User: What is the target, and where does the binder sit?

Expert: It is a DUF4286 family protein from Pseudomonadota. The site spans helices and neighbouring loops, with a hydrophobic patch bordered by charged side chains. All structures and outcomes here are predictions from a structural model, unverified by measurement.

User: Here is the target: MKKEHCMPLPENLLIVEAVIDPSVEDQWNRWYDEVHLPEIVDCPGFRSGQRYVSESDEGRTYVSVYELDAPEALKGAEFASRRGWGPFGSQVKFKTRLYTRRSQILGE

And the starting minibinder, 91 residues long: QRKFPNVTPEEKAEAIREFVAGLDELLKLAEEKGKKGKEAEKLRRTMTRQRNFYQKLLEKGGADDDVIRNMDPNELNEMFDAIEEYAAALQ

Co-folded model of the target and the binder:
């Protein structure tokens, strides 16, 4: 019996798309997984964070998806101080966007 | 203004050693204070994760490590700004 995947995503998500220089990719992933992701999720108003990877002919792209309580989560001092890239700022190219749910259909 | 305009890899590794030592001192202070709230636990976790990550870079290669060699001087400055913020939070 399948019971998982009944939890809907919240109305607001913060989504970060990133590409990292291959020379530091392994260390960047370790830092992101062990340091950055937990620090961001510990910020007020952040419910969770998950990272995804996509591979294509053009290389690897990573996406972080953060569930938020509300858009106001992005205005906190903790997030402002932690949103940087640590020792990787010159090696990463990224885009960050706040998304608001446009539509939703829940499976049965 | 930039504080480390022409930093060598060896100087970057030394700065990171100082950062790790600073975090070790703050973690000792946090343990001595023994605060239990959620915010105190988050601060201790943050410092521990940062400390462990940078210590692993030093152990892997030190000044020869690609991450250390590629660090921007601004990133070094931000590291030490974080120490000041953590210290203030322990007050």
């Amino acid at each position: 019996m399948k019971k998982e995947h009944c939890m809907p995503l919240p109305e607001n998500l913060l989504i970060v798309e990133a590409v990292i220089d291959p020379s530091v990719e392994d260390q960047w992933n370790r830092w992101y997984d062990e340091v950055h992701l937990p620090e961001i999720v510990d910020c007020p108003g952040f419910r969770s964070g998950q990272r995804y990877v996509s591979e294509s002919d053009e290389g690897r792209t990573y996406v972080s998806v953060y569930e938020l309580d509300a858009p106001e989560a992005l205005k906190g001092a903790e997030f402002a101080s932690r949103r940087g890239w640590g020792p990787f700022g010159s090696q990463v190219k990224f885009k960050t966007r706040l998304y608001t749910r446009r539509s939703q259909i829940l499976g049965e | 203004q930039r504080k480390f305009p022409n930093v060598t890899p060896e100087e970057k590794a030394e700065a990171i050693r100082e950062f790790v030592a600073g975090l070790d001192e703050l973690l000792k202070l946090a343990e001595e204070k023994g605060k239990k709230g959620k915010e105190a636990e988050k601060l201790r976790r943050t410092m521990t994760r940062q400390r462990n990550f940078y210590q692993k870079l030093l152990e892997k290669g030190g000044a020869d490590d690609d991450v250390i060699r590629n660090m921007d001087p601004n990133e070094l400055n931000e590291m030490f700004d974080a120490i000041e913020e953590y210290a203030a939070a322990l007050q």

Call the best design so far the template. Suppose someone swaps Lys56Leu/Val67Ala into the binder. Is that an upgrade for predicted binding?

Expert: Binder Lys56, on helix 2, has no steady contact, while Val67, on helix 3, nestles among target Val24, Gln27, Pro87 and Phe88. The prediction is a large downgrade, with no reliable pose. Alanine probably underfills that patch, though the two mutations cannot be judged separately.

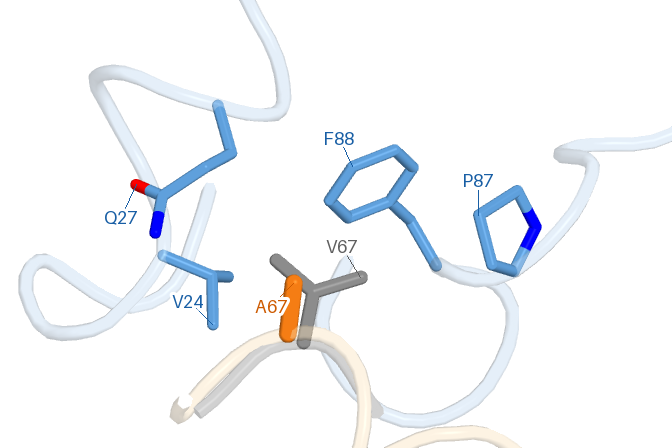
Val67Ala is overlaid on the template's pose, with the old side chain gray, the new one orange, and target Val24, Gln27, Pro87 and Phe88 blue. Dashes in these pictures mark polar contacts in a single prediction; only those that persist from model to model count as bonds in the text.

User: Should Gln50Ser be considered a predicted gain-of-binding variant?

Expert: Gln50, on binder helix 2, rests against target Val35 and hydrogen-bonds to target Glu39. The design is predicted to lose binding, and its placement becomes uncertain. Serine is polar too, but probably too short to reach these partners.

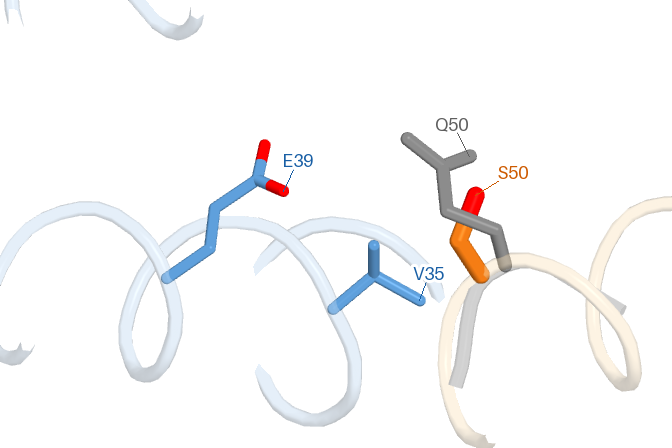
Gln50Ser is shown with target Val35 and Glu39.

User: Is Arg45Met/Phe53Ile expected to bind better or worse than the template?

Expert: On binder helix 2, Arg45 forms a salt bridge with target Asp42, and Phe53 lies against target Trp31, Val35 and Phe88. Predicted binding is far worse, without a dependable pose. Losing the charge pair, the aromatic packing or both could be responsible.

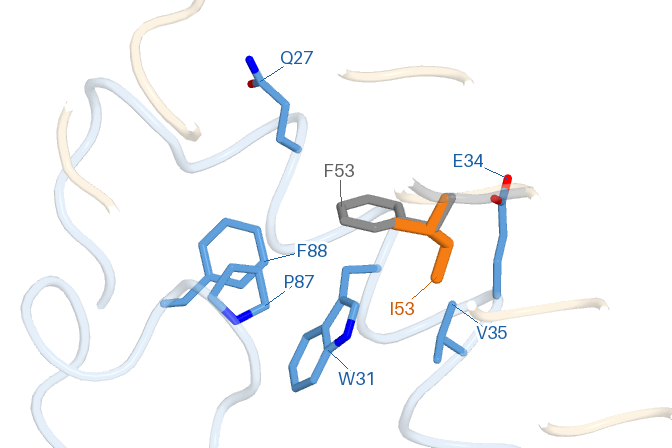
Phe53Ile is overlaid on the template's pose near target Trp31, Val35 and Phe88.

User: Suppose those positions become Arg45His/Phe53Val. Is that an upgrade?

Expert: The same salt bridge and hydrophobic cluster are involved. This is a large computed downgrade, and the binder cannot be placed with confidence. Histidine is mostly uncharged and valine much smaller than phenylalanine, so either may contribute.

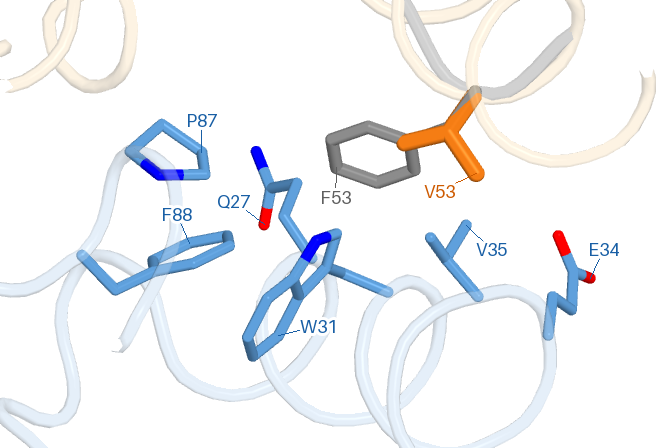
Phe53Val is overlaid on the template's pose beside target Trp31, Val35 and Phe88.

User: Does Gln50Met/Val67Thr count as a gain in modelled binding?

Expert: Binder Gln50 meets target Val35 and Glu39, and binder Val67 fills the patch around target Val24 and Phe88. The design is expected to lose binding, and no clear pose emerges. Methionine cannot donate glutamine's hydrogen bond, and threonine brings a hydroxyl to a largely nonpolar spot; either might explain it.

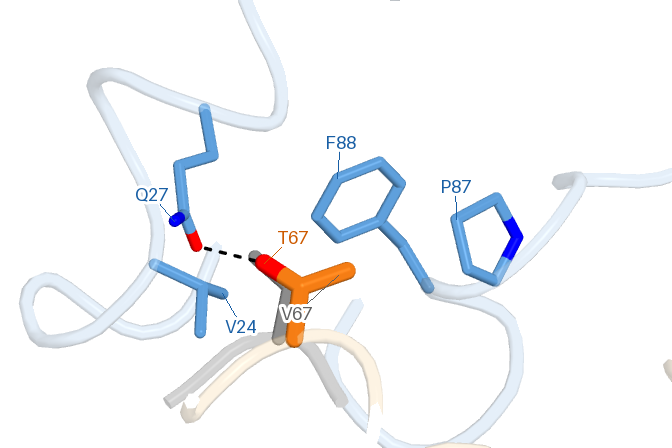
Val67Thr is shown with target Val24, Gln27, Pro87 and Phe88.

User: Is Phe53Val/Glu75Thr predicted to bind better or worse?

Expert: Binder Phe53 contacts target Trp31, Val35 and Phe88. Glu75, on binder helix 4, touches target Pro87 and hydrogen-bonds to the backbone of target Gly89 and Ser90. Modelled binding is far worse, with no trustworthy pose. The missing ring is a plausible cause, though it is not isolated here.

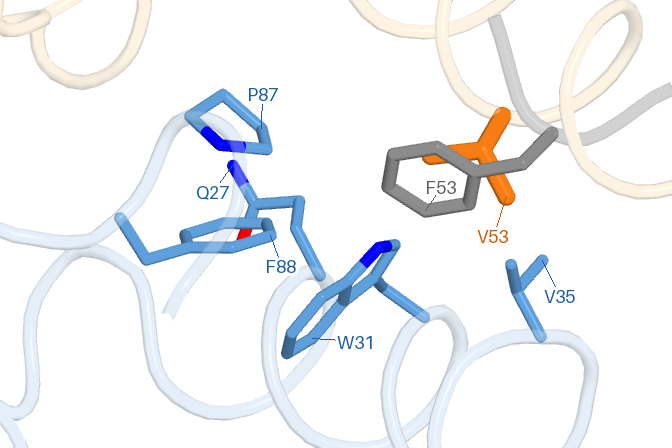
Phe53Val appears with target Trp31, Val35 and Phe88.

User: Suppose someone swaps in Met47Leu/Glu75Ile. Is that an upgrade?

Expert: Met47, on binder helix 2, has no steady contact, while Glu75 holds the target's Pro87 loop. The prediction is more of a wash. Leu47 stays out of contact, and Ile75 touches target Gly86 without the hydrogen bonds. Binder Lys42, Gln50 and Asn70 also lose packing against target Asp42, Val35 and Gln91, respectively. The hydrogen bonds to the loop seem dispensable.

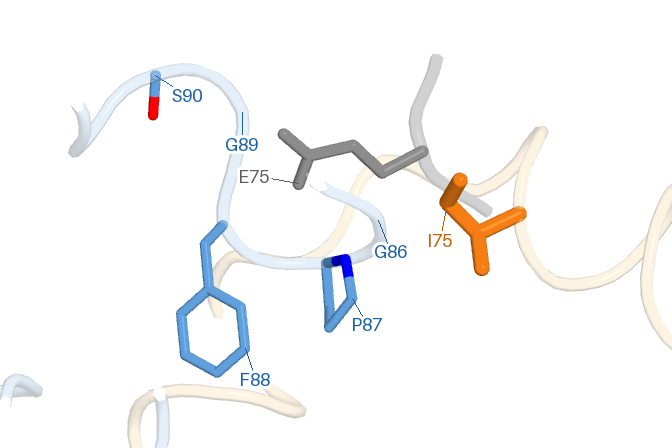
Glu75Ile is shown beside the target stretch from Gly86 to Ser90.

User: Should Arg45Tyr be expected to gain binding?

Expert: Binder Arg45 pairs with target Asp42. Predicted binding falls sharply, leaving no reliable pose. Tyrosine is bulky and neutral, so it probably cannot stand in for a flexible positive side chain beside that acid.

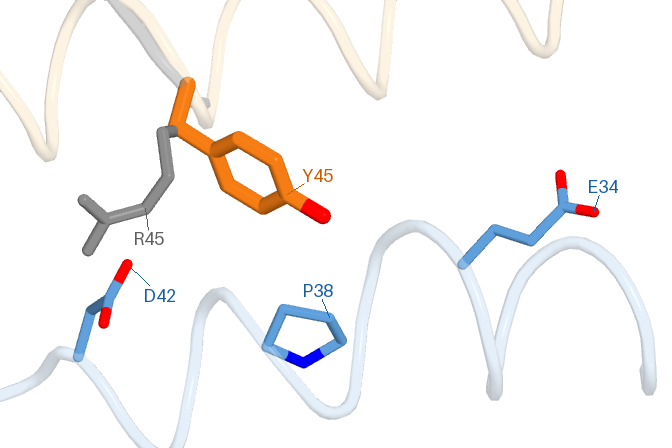
Arg45Tyr is overlaid on the template's pose near target Glu34, Pro38 and Asp42.

User: Would Glu59Thr be expected to bind better or worse than the template?

Expert: Glu59, on binder helix 2, has no lasting contact with the target. Computed binding is about the same. Threonine makes no steady contact either, which probably explains the indifference.

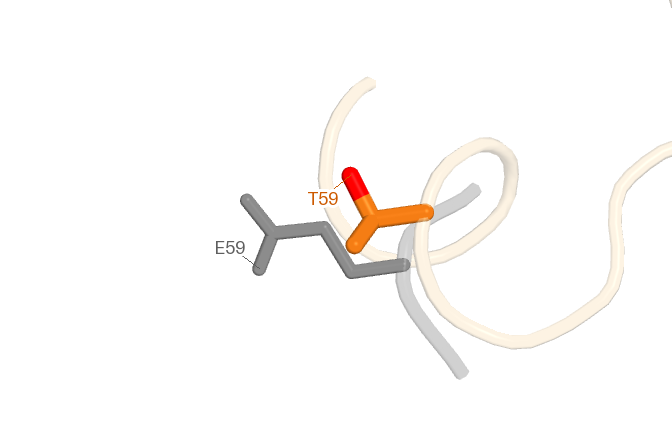
Glu59Thr is shown with no target residue close enough to draw.

User: Suppose the design carries Tyr54Phe/Glu75Asn. Is that an upgrade?

Expert: Tyr54, on binder helix 2, leans on target Pro87, and binder Glu75 engages the same loop. It is predicted to be a wash. Phe54 keeps its contact, suggesting the hydroxyl is unnecessary, while Asn75 touches target Gly86 and hydrogen-bonds to its backbone. Binder Phe53 picks up target Arg30, but binder Lys42 loses its hydrogen bond to target Asp42, and binder Asn70 leaves target Gln91.

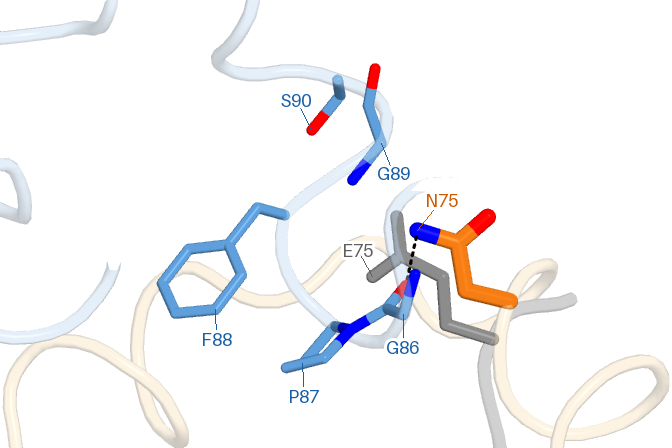
Glu75Asn appears beside target Gly86 through Ser90.

User: Does Arg45His alone count as a gain in computed binding?

Expert: This again replaces the binder's partner for target Asp42. It is expected to lose binding, and its pose is uncertain. The loss is milder than with tyrosine, but both suggest that arginine's charge or reach matters here.

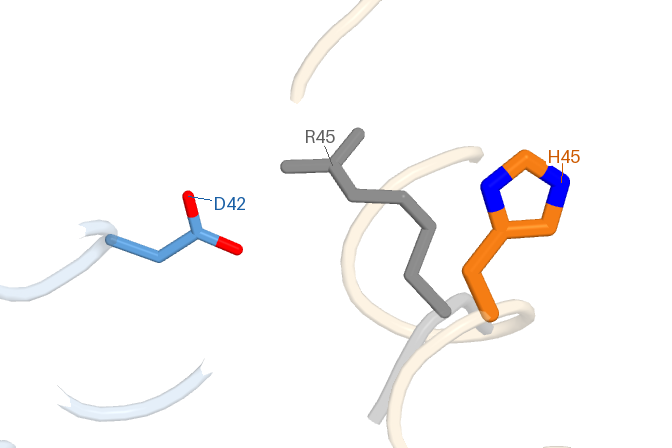
Arg45His is shown with target Asp42.

User: Is Thr46Arg expected to bind better or worse?

Expert: Thr46, on binder helix 2, sits against target Glu39. Predicted binding is far better, and this design becomes the template. Arg46 keeps that contact, adds a salt bridge to Glu39 and lies along target Arg82. The new charge pair probably outweighs both the nearby positive charge and the loss of hydrogen bonds from binder Lys42 and Glu75 to the target backbone at Asp42 and Ser90.

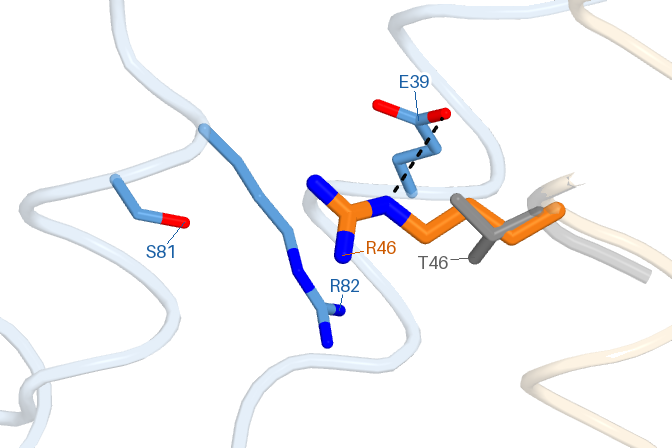
Thr46Arg is shown with target Glu39, Ser81 and Arg82.

User: Suppose someone swaps in Arg46Lys/Asp65Val. Is that an upgrade?

Expert: Binder Arg46 pairs with target Glu39 and touches target Arg82, while Asp65, in a binder loop, only grazes target Gln27. The model gives a large downgrade and no dependable pose. Lysine may not reproduce arginine's geometry, and valine may disturb the loop, but this design cannot apportion the blame.

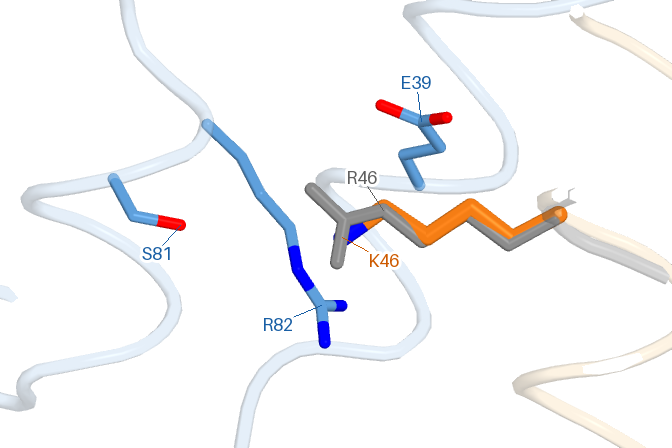
Arg46Lys is overlaid on the template's pose near target Glu39, Ser81 and Arg82.

User: Should Lys60Glu be considered a predicted gain-of-binding variant?

Expert: Lys60, on binder helix 2, has no steady partner on the target. The design is predicted to gain binding and becomes the template. Glu60 forms a salt bridge with target Arg30, and binder Lys56 now rests against that arginine too. Reversing the charge likely turns an unfavourable neighbour into a partner.

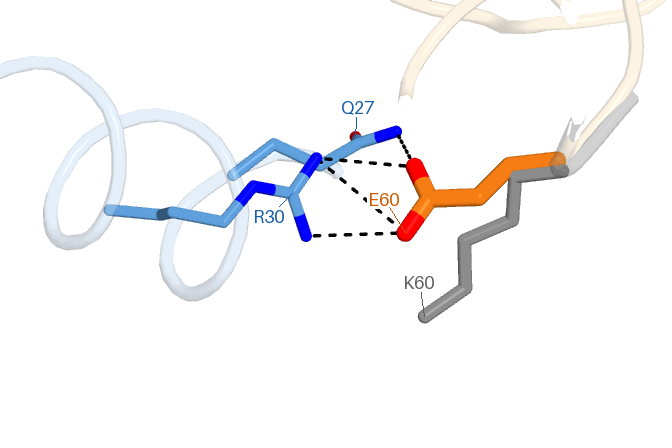
Lys60Glu is shown with target Gln27 and Arg30.

User: Is Arg49His/Phe53Val predicted to bind better or worse than this template?

Expert: Arg49, on binder helix 2, lies across target Val35 and Pro38, and binder Phe53 meets target Trp31, Val35 and Phe88. Computed binding is far worse, with no clear placement. Shortening both side chains probably strips packing from around target Val35, though their separate shares are unknown.

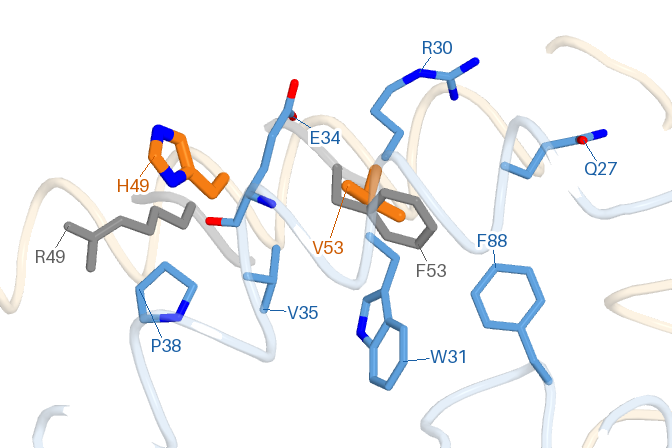
Arg49His/Phe53Val is shown with target Trp31, Val35, Pro38 and Phe88.

User: Suppose the mutation is Arg46Glu. Is that an upgrade?

Expert: Binder Arg46 touches target Glu39 and Arg82, pairing with the former. The prediction is a large downgrade. Glu46 touches both, but pairs with Arg82 and puts its negative charge beside Glu39. Binder Arg49 gains a salt bridge to target Asp42, and the hydrogen bonds lost with Thr46Arg return, while binder Glu75 loses contact with target Gly86. Complementing target Glu39 seems to matter more than any of these gains.

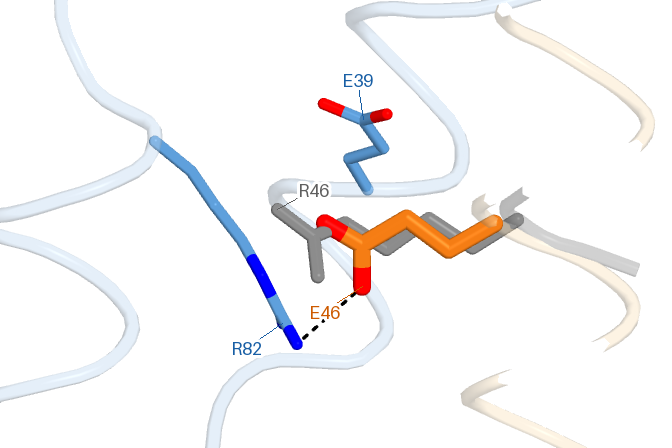
Arg46Glu is shown with target Glu39 and Arg82.

User: Does Pro5Thr/Asp65Asn count as a gain in modelled binding?

Expert: Both positions lie in binder loops: Pro5 has no steady target contact, and Asp65 just brushes target Gln27. The design is expected to gain binding, and both mutations join the template. Neither new residue holds a target contact, and binder Leu57 loses its contact with target Gln27. The contacts do not explain the gain, and neither mutation can take sole credit.

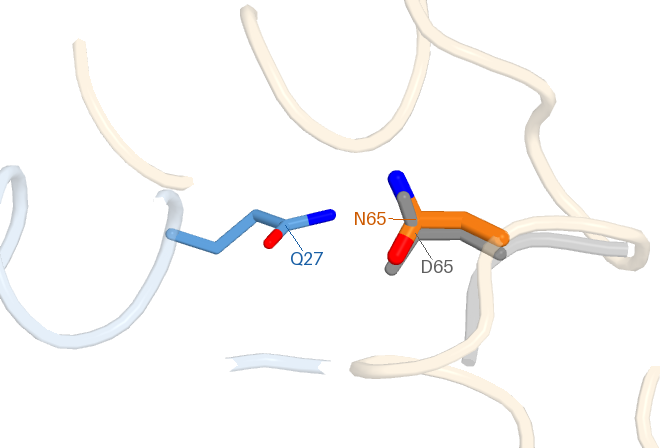
Asp65Asn is shown with target Gln27.

User: Would Arg46Lys alone be expected to bind better or worse?

Expert: Binder Arg46 still pairs with target Glu39 alongside target Arg82. Modelled binding is worse. Lys46 touches both but lacks the salt bridge, and binder Glu85 loses a hydrogen bond to target Ser81. Positive charge alone seems insufficient; arginine's longer reach and broad guanidinium group probably suit this spot.

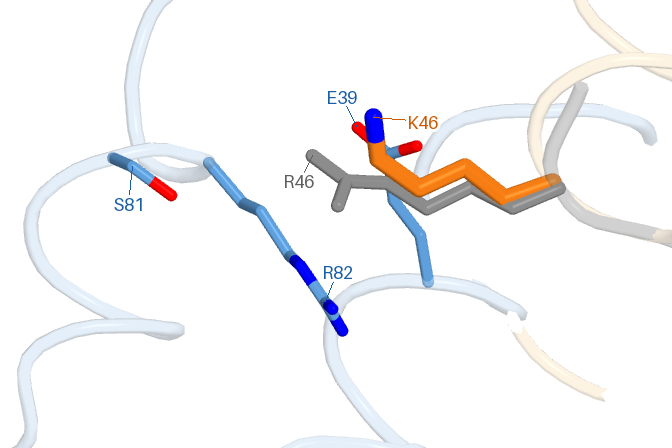
Arg46Lys appears with target Glu39, Ser81 and Arg82.

User: Suppose someone swaps in Glu75Asp. Is that an upgrade?

Expert: In this template, binder Glu75 touches target Gly86 and Pro87 and hydrogen-bonds to the backbone of target Gly89. The prediction is a wash, so the template stays. The shorter Asp75 keeps only the Pro87 contact. The backbone of binder Asn70 gains a hydrogen bond to target Ser90, while binder Lys56 leaves target Arg30. Position 75 again looks tolerant.

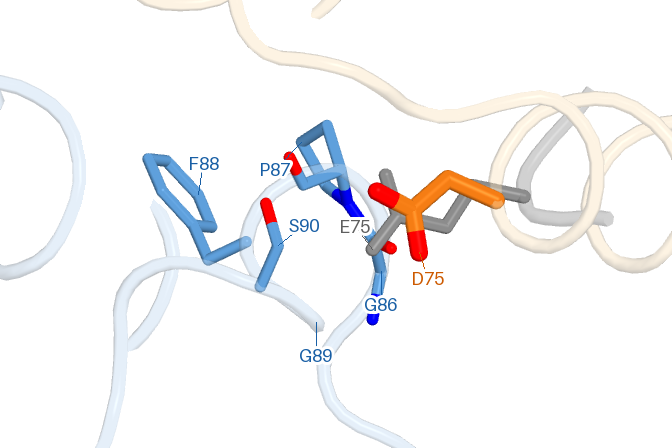
Glu75Asp is shown beside target Gly86 through Ser90.

User: Which design is best overall?

Expert: The one carrying Pro5Thr/Thr46Arg/Lys60Glu/Asp65Asn. It has a confidently modelled interface and is predicted to bind far better than the start.

Its sequence is: QRKFTNVTPEEKAEAIREFVAGLDELLKLAEEKGKKGKEAEKLRRRMTRQRNFYQKLLEEGGADNDVIRNMDPNELNEMFDAIEEYAAALQ

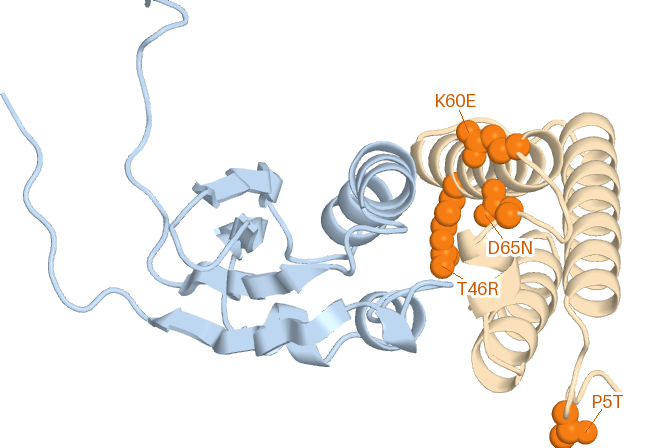
The whole final complex is shown with the target pale blue, the binder pale orange and side chains that differ from the start as orange spheres.

User: What does this target want from a binder?

Expert: The predictions favor a well-filled hydrophobic centre: an aromatic ring at binder position 53 against target Trp31, Val35 and Phe88, and valine at 67 beside target Val24 and Pro87. Designs that shrink the former, or make the latter smaller or polar, all fare worse, though each carries another mutation. Binder Arg49 adds packing against target Val35 and Pro38, and either tyrosine or phenylalanine at 54 covers target Pro87.

Around that centre, they favor long, complementary polar side chains on the binder: Arg46 for target Glu39, Gln50 to hydrogen-bond to the same acid, and Glu60 for target Arg30. Binder Arg45 also seems worth keeping, although its initial salt bridge to target Asp42 is not among the final design's contacts.

They argue against glutamate or lysine at binder position 46, serine at 50, and histidine or tyrosine at 45. Binder positions 59 and 75 appear to leave more freedom.